# Side-chain substitutions in a minibinder against a CheY-like protein

The site on this CheY-like chemotaxis protein from Azospirillum posed a problem of mixed chemistry. Leucine, valine and methionine side chains lay along a helical surface, with acidic residues and loops close by. Covering such a surface means excluding water from its nonpolar parts without stranding the neighboring charges.

Target sequence: METNRLNPVTPATVLVVEDEALVRMMTVDLIEDMGYRVIDAGSAEEALEHIRDEPRIDVLFTDIRMPGLDGFALAERVRALRPSIKVIYATGYADMERTPSPHAIGPLLRKPYEPDKLNETIQQAMADI

Starting binder, 79 residues: SPPEVRKTVRIVRVGEGELKDVAMLIVTAIRNGPLTRYEVEVFLAYLQDMLEYLIEYDGDENMMMIVRHMIRKLKKMLQ

Computed backbone of the complex, before any changes:
């Protein structure tokens, strides 16, 4: 992996959106262990506050099924505010029955995700222009 | 070690509480660290027992994933 020449000393920032606290904390730990800066949110509303307040967010990693705004709706709102953001959707078993949104703008990663697969997915998202 | 970590060690040693609640306390203690070697070993033993229980009784898959993650992290701290 080639490092980002524009900002070589600052790790990429991933915003993790997950409403279940234990799953969220585990996901944060996994992504931090990969060398990324992580900001977490327990709801779509909290995620949008971070999008407003944080100067840099490179990847949105969001659960699909959440109370209120779901992950597809969140991603649309975030993309409008940050057009270059990369999006990864985390999907559970129940979500496998849903037709993917025609507006999905990134890969889906099935829970429970393995550390290596999560890392590969983030690296691929960061490599897209 | 932080007071919250020491409190969590006491809870884990007594062996009381619901599994999800104790798992949350251990995750919080790990994040608040640093942990002594003794504290790591106490949490590791408890989590290994919890994982065996979850496997035997076909426990929640998300909980097993979380417990395996914590065990892996704690083992790395002992190296």
């Amino acid at each position: 992996m080639e490092t980002n020449r524009l900002n070589p000393v600052t790790p990429a920032t991933v915003l993790v959106v997950e409403d279940e606290a234990l799953v969220r904390m585990m996901t944060v730990d996994l992504i931090e262990d990969m060398g990324y800066r992580v900001i977490d949110a327990g709801s779509a509303e909290e995620a949008l506050e971070h999008i407003r307040d944080e100067p840099r967010i490179d990847v949105l990693f969001t659960d699909i099924r959440m109370p209120g705004l779901d992950g597809f709706a969140l991603a649309e709102r975030v993309r409008a505010l940050r057009p270059s953001i990369k999006v990864i959707y985390a999907t559970g078993y129940a979500d496998m029955e849903r037709t993917p949104s025609p507006h999905a703008i990134g890969p889906l990663l099935r829970k429970p995700y393995e550390p290596d697969k999560l890392n590969e997915t983030i690296q691929q998202a960061m490599a897209d222009i | 070690s932080p007071p919250e970590v020491r409190k969590t060690v006491r809870i884990v040693r007594v062996g009381e509480g619901e599994l999800k609640d104790v798992a949350m306390l251990i995750v919080t203690a790990i994040r608040n660290g640093p942990l002594t070697r003794y504290e790591v070993e106490v949490f590791l033993a408890y989590l290994q027992d919890m994982l065996e229980y979850l496997i035997e009784y076909d426990g929640d898959e998300n909980m097993m994933m979380i417990v395996r993650h914590m065990i892996r992290k704690l083992k790395k701290m002992l190296q």

All structures and binding outcomes here were predicted by computation, and none was measured. Each mutant was made from, and compared with, the best design up to that point, called the parent. Substitutions always refer to the binder.

## 1. K20I

The K20I mutant was predicted to engage the target less strongly than the parent did. In the parent, K20 on helix 1 formed a salt bridge with target E20. Isoleucine cannot pair with a carboxylate, which may be why the mutant had no reliable placement.

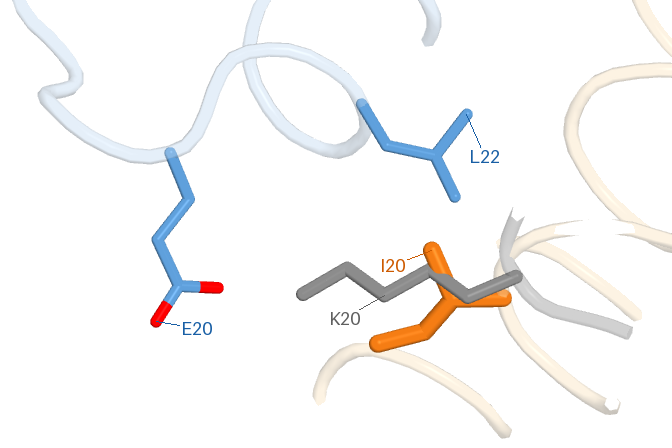
Binder K20I near target E20 and L22, with the old side chain gray, the new one orange and target residues blue. Dashes in these pictures mark polar contacts in a single prediction; the discussion ignores those that don't recur across predictions.

## 2. R31K

With R31K, predicted affinity was neither appreciably raised nor lowered, and the parent was kept. Binder R31, on helix 1, had formed a salt bridge with target D29, whereas lysine only grazed target M25. That bridge therefore seemed dispensable in this parent.

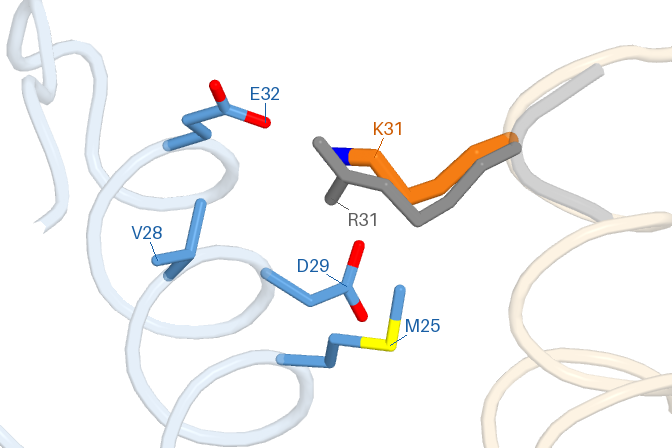
Binder R31K with target M25, V28, D29 and E32.

## 3. K20N, M24A and H69E

Per the model, K20N, M24A and H69E together probably impaired recognition of the target. Binder K20 had paired with target E20, binder M24 had rested on target A21, L22 and M25, and H69 on helix 3 had covered target M26, D29 and L30. No dependable complex emerged. Losing both a charge pair and nonpolar surface was a plausible cause, but the effects could not be separated.

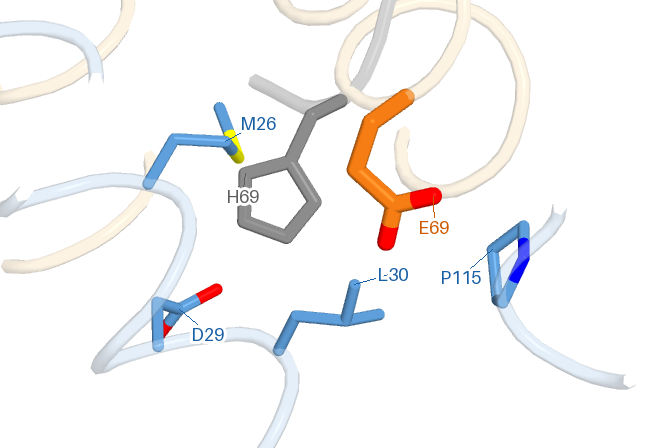
Binder H69E with target M26, D29, L30 and P115.

## 4. R31T, I66F and K73R

Introducing R31T, I66F and K73R lowered predicted binding. Binder R31 and K73 had formed salt bridges with target D29 and D33, respectively, while I66 on helix 3 sat against target L22, V23 and M26. Phenylalanine may have crowded that patch, although the mutant's placement was uncertain and no single substitution could be blamed.

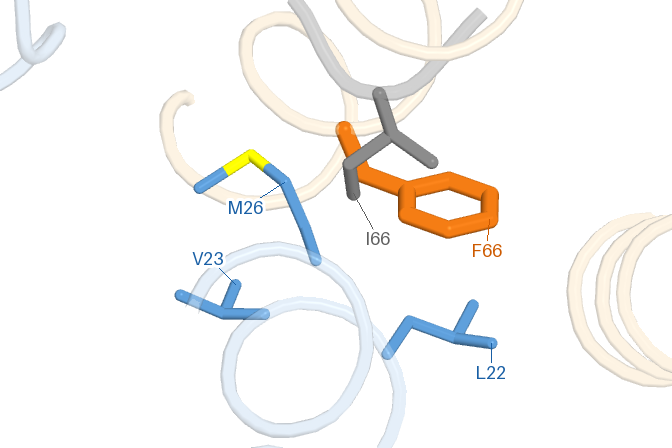
Binder I66F with target L22, V23 and M26.

## 5. H69E

Relative to the parent, H69E left the modelled association about the same, and it was not carried forward. Histidine had lain against target M26, D29 and L30, but the mutant adopted a different pose, with glutamate against target L22. The tie thus did not show that the two side chains did the same job.

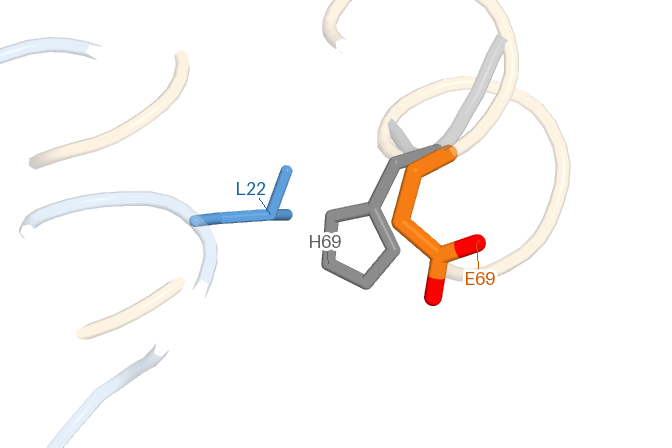
Binder H69E with target L22, the old binder laid onto the new pose.

## 6. K20F

The K20F mutant was computed to engage the target less strongly than the parent did. It lacked the charge that had paired with target E20 and could not be placed with confidence. An aromatic ring failed to replace lysine, as isoleucine had, suggesting that the charge mattered.

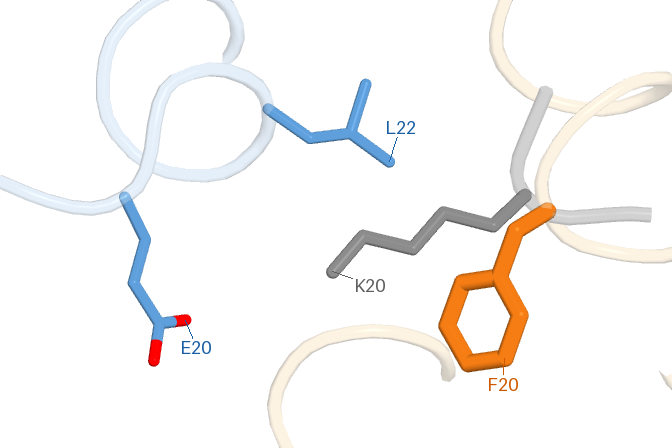
Binder K20F with target E20 and L22.

## 7. M63L

With M63L, predicted affinity fell below the parent's. Binder M63, on helix 3, had leaned on target L22. The mutant gave no trustworthy arrangement, so contacts could not explain the cost of this conservative substitution.

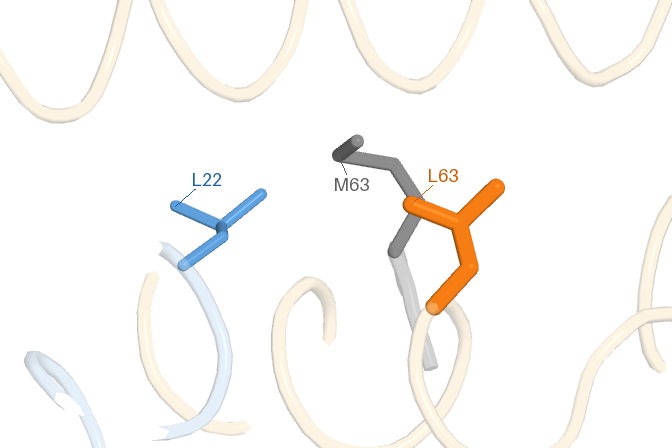
Binder M63L with target L22.

## 8. M65L

Per the model, M65L probably enhanced recognition of the target, and this mutant became the parent. Methionine at this helix 3 position had touched target M26 and P112. Leucine kept both and also reached the target's loop residues K111 and Y113.

Nearby, binder E61 gained a hydrogen bond to the backbone of target Y93 and contact with target K111, to which binder N62 also formed a hydrogen bond. The branched side chain may have seated this end of the helix better against the loops, at least in this background.

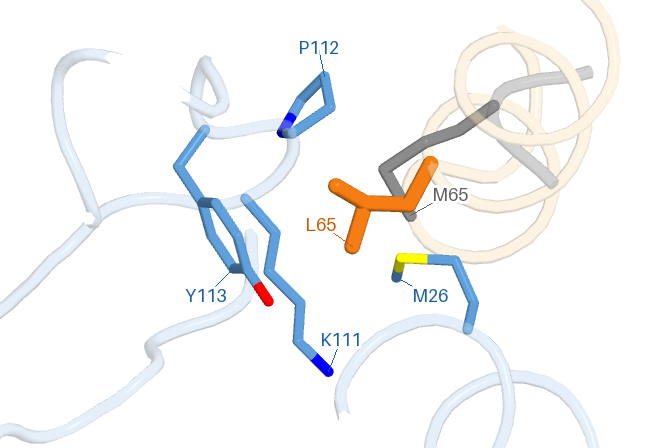
Binder M65L with target M26, K111, P112 and Y113.

## 9. L65V

Introducing L65V reduced predicted binding. Valine retained target M26 and P112 but not K111 or Y113. Binder E61 lost its hold on target Y93 and K111, and binder N62 came away from target V23. Gains elsewhere, including binder A23 against target L22, did not compensate. Valine was probably too short to span the target's helix and loop.

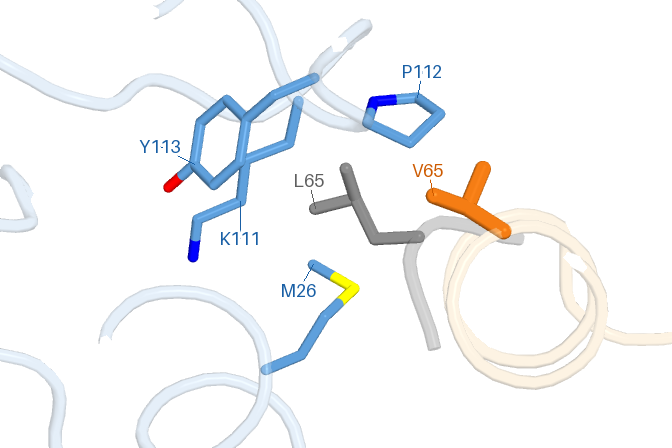
Binder L65V with target M26, K111, P112 and Y113.

## 10. L65M, R68K and K73R

Relative to the parent, L65M, R68K and K73R weakened the modelled association. Binder M65 gave up target K111 and Y113, and binder M64 lost target P112. On the same helix, R68 had formed a salt bridge with target E114, but lysine found no lasting partner. Binder R73 preserved the bridge to target D29 that K73 made in this parent. Either the lost packing or the lost charge pair could have contributed.

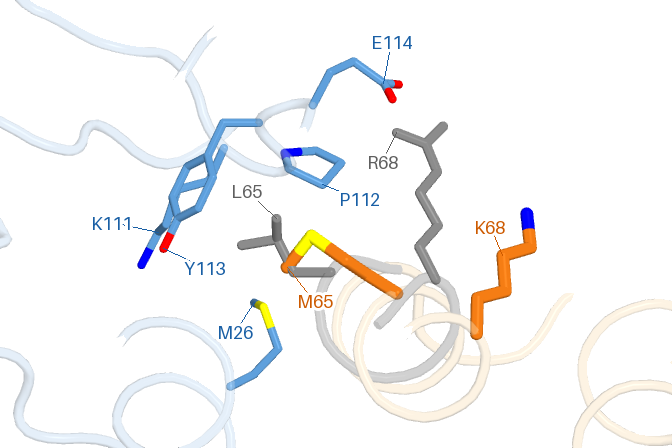
Binder L65M and R68K with target M26, K111, P112, Y113 and E114.

## 11. N62Y, L65Y and H69Q

The mutant carrying N62Y, L65Y and H69Q was predicted to engage the target far less strongly than the parent did. Binder N62 had hydrogen-bonded to target E20 and K111, binder L65 had fitted between target M26 and the loop around P112, and binder H69 had covered target M26, D29 and L30. No convincing pose remained. Two tyrosines about a helical turn apart may have been too bulky, though neither was tested alone.

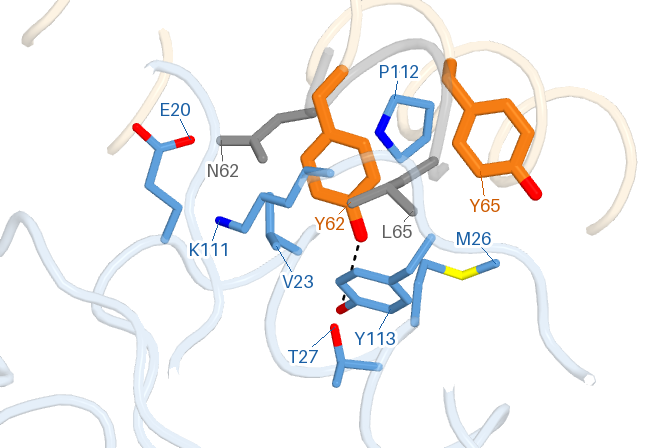
Binder N62Y and L65Y with target E20, V23, M26, T27, K111, P112 and Y113.

## 12. N62I

With N62I, expected affinity was lowered relative to the parent. Asparagine's hydrogen bonds to target E20 and K111 gave way to glancing contact with target V23 and P112. Binder E61 also lost its bond to target Y93. A small polar amide apparently suited these charged neighbors better than a hydrocarbon did.

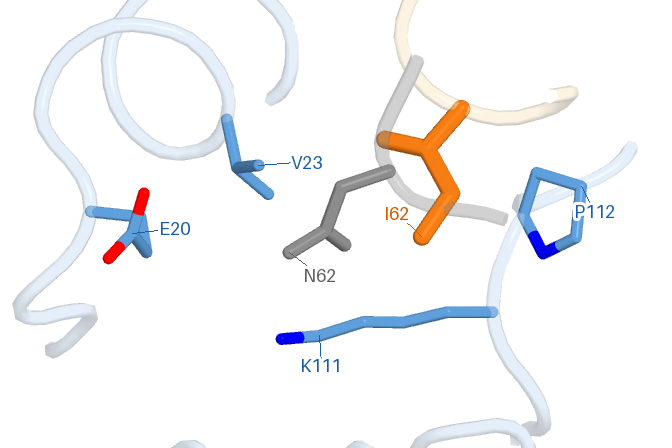
Binder N62I with target E20, V23, K111 and P112.

## 13. K73Y

Per the model, K73Y probably impaired recognition severely. Binder K73 had formed a salt bridge with target D29, and the mutant had no well-defined position on the target. A rigid, neutral ring was presumably a poor replacement for a flexible cation at this acidic edge.

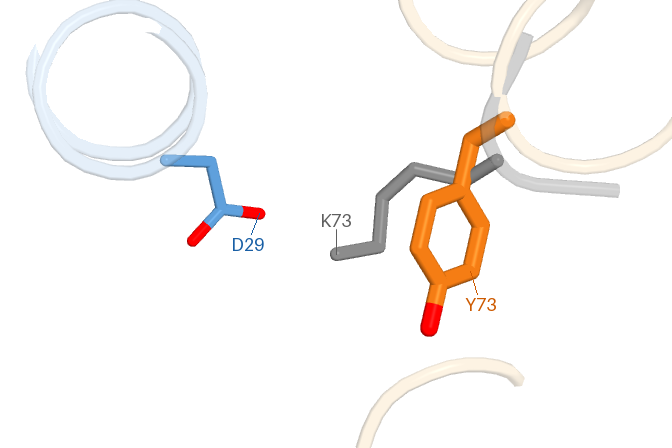
Binder K73Y with target D29.

## 14. V27L

Introducing V27L greatly raised predicted binding, and this mutant became the parent. Valine on helix 1 had touched target L22, whereas leucine lay against target M25 and M26. Binder M24 gained contact with target A21, and binder R31 settled against target D29 and formed a salt bridge with target E32. The longer side chain likely filled space over the methionines, burying more nonpolar surface.

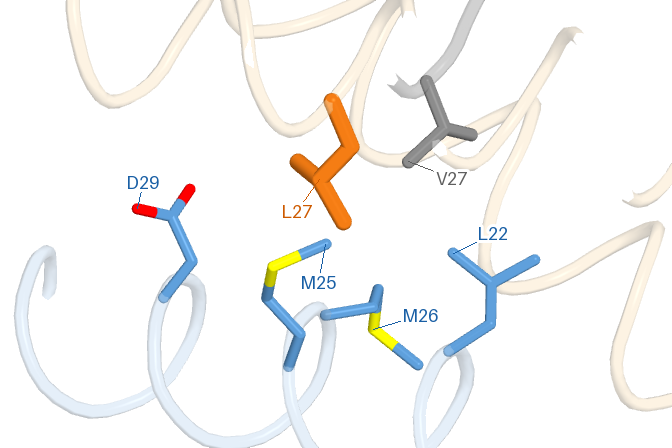
Binder V27L with target L22, M25, M26 and D29.

## 15. M63L, L65M and I66V

Together, M63L, L65M and I66V strengthened the modelled association, and all three passed into the new parent. Their partners were unchanged: binder L63 brushed target L22, binder M65 met target M26, K111, P112 and Y113, and binder V66 met target L22, V23 and M26.

Elsewhere, binder K20 and A23 gained contact with target L22, but binder N62 lost its hydrogen bond to target K111, and binder D60 approached the like-charged target E20. These mixed changes did not clearly explain the improvement. The smaller valine might have allowed closer seating, but it was never isolated. Both L63 and M65 had fared worse earlier, so their effects may have depended on their neighbors.

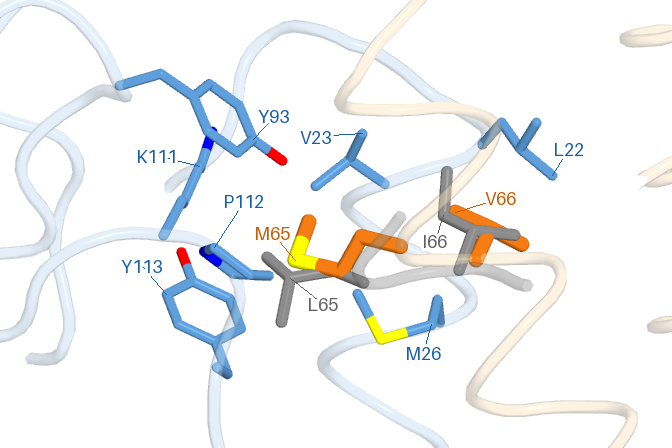
Binder L65M and I66V with target L22, V23, M26, Y93, K111, P112 and Y113.

## 16. V66L

The V66L mutant was predicted to engage the target far less strongly than the parent did. Leucine kept target L22 and M26 but lost V23. Although binder L27 gained target D29, binder K20 lost its bridge to target E20, and binder A23 and M24 parted from target L22 and A21, respectively. Leucine branches farther from the backbone than valine or isoleucine, and that shape may have disturbed the seating of helix 1.

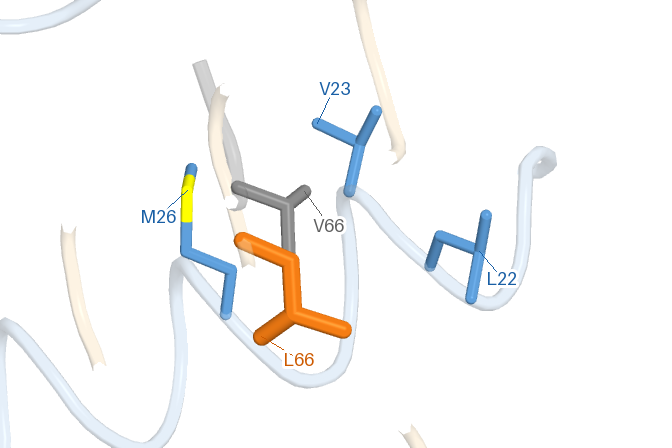
Binder V66L with target L22, V23 and M26.

## What the predictions favored

The best design overall was mutant 15, with far better predicted binding than the start. It carried V27L, M63L and I66V, position 65 having returned to methionine.

Final sequence: SPPEVRKTVRIVRVGEGELKDVAMLILTAIRNGPLTRYEVEVFLAYLQDMLEYLIEYDGDENLMMVVRHMIRKLKKMLQ

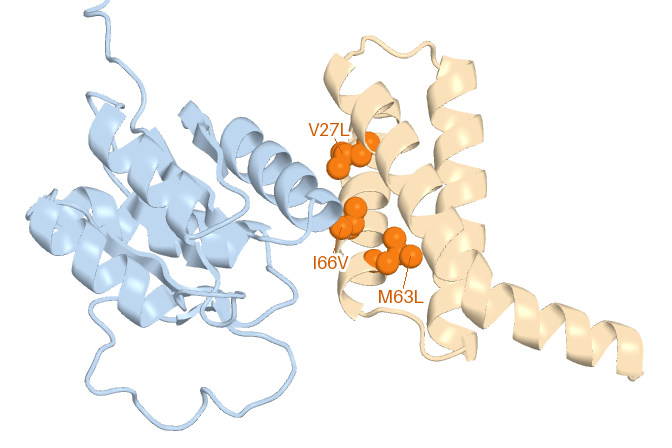
The whole final complex, with the target pale blue, the binder pale orange and side chains that differ from the start as orange spheres.

The predictions favored a closely fitted nonpolar center over target L22, V23, M25 and M26, supplied by binder M24, leucine at 27 and a β-branched residue at 66, valine in the best design. Binder position 65 needed enough length to reach the target's K111–Y113 loop, from leucine or methionine depending on context.

Around that center, they favored polar partners: binder K20 and N62 facing target E20, and a cation at binder position 73 facing target D29 and D33. Binder R31 and H69 also lined the interface, though each tolerated a substitution in the starting design, the latter with a changed pose. The binder choices to avoid were hydrophobic residues at 20 or 62, valine at 65, leucine at 66 and tyrosine at 73.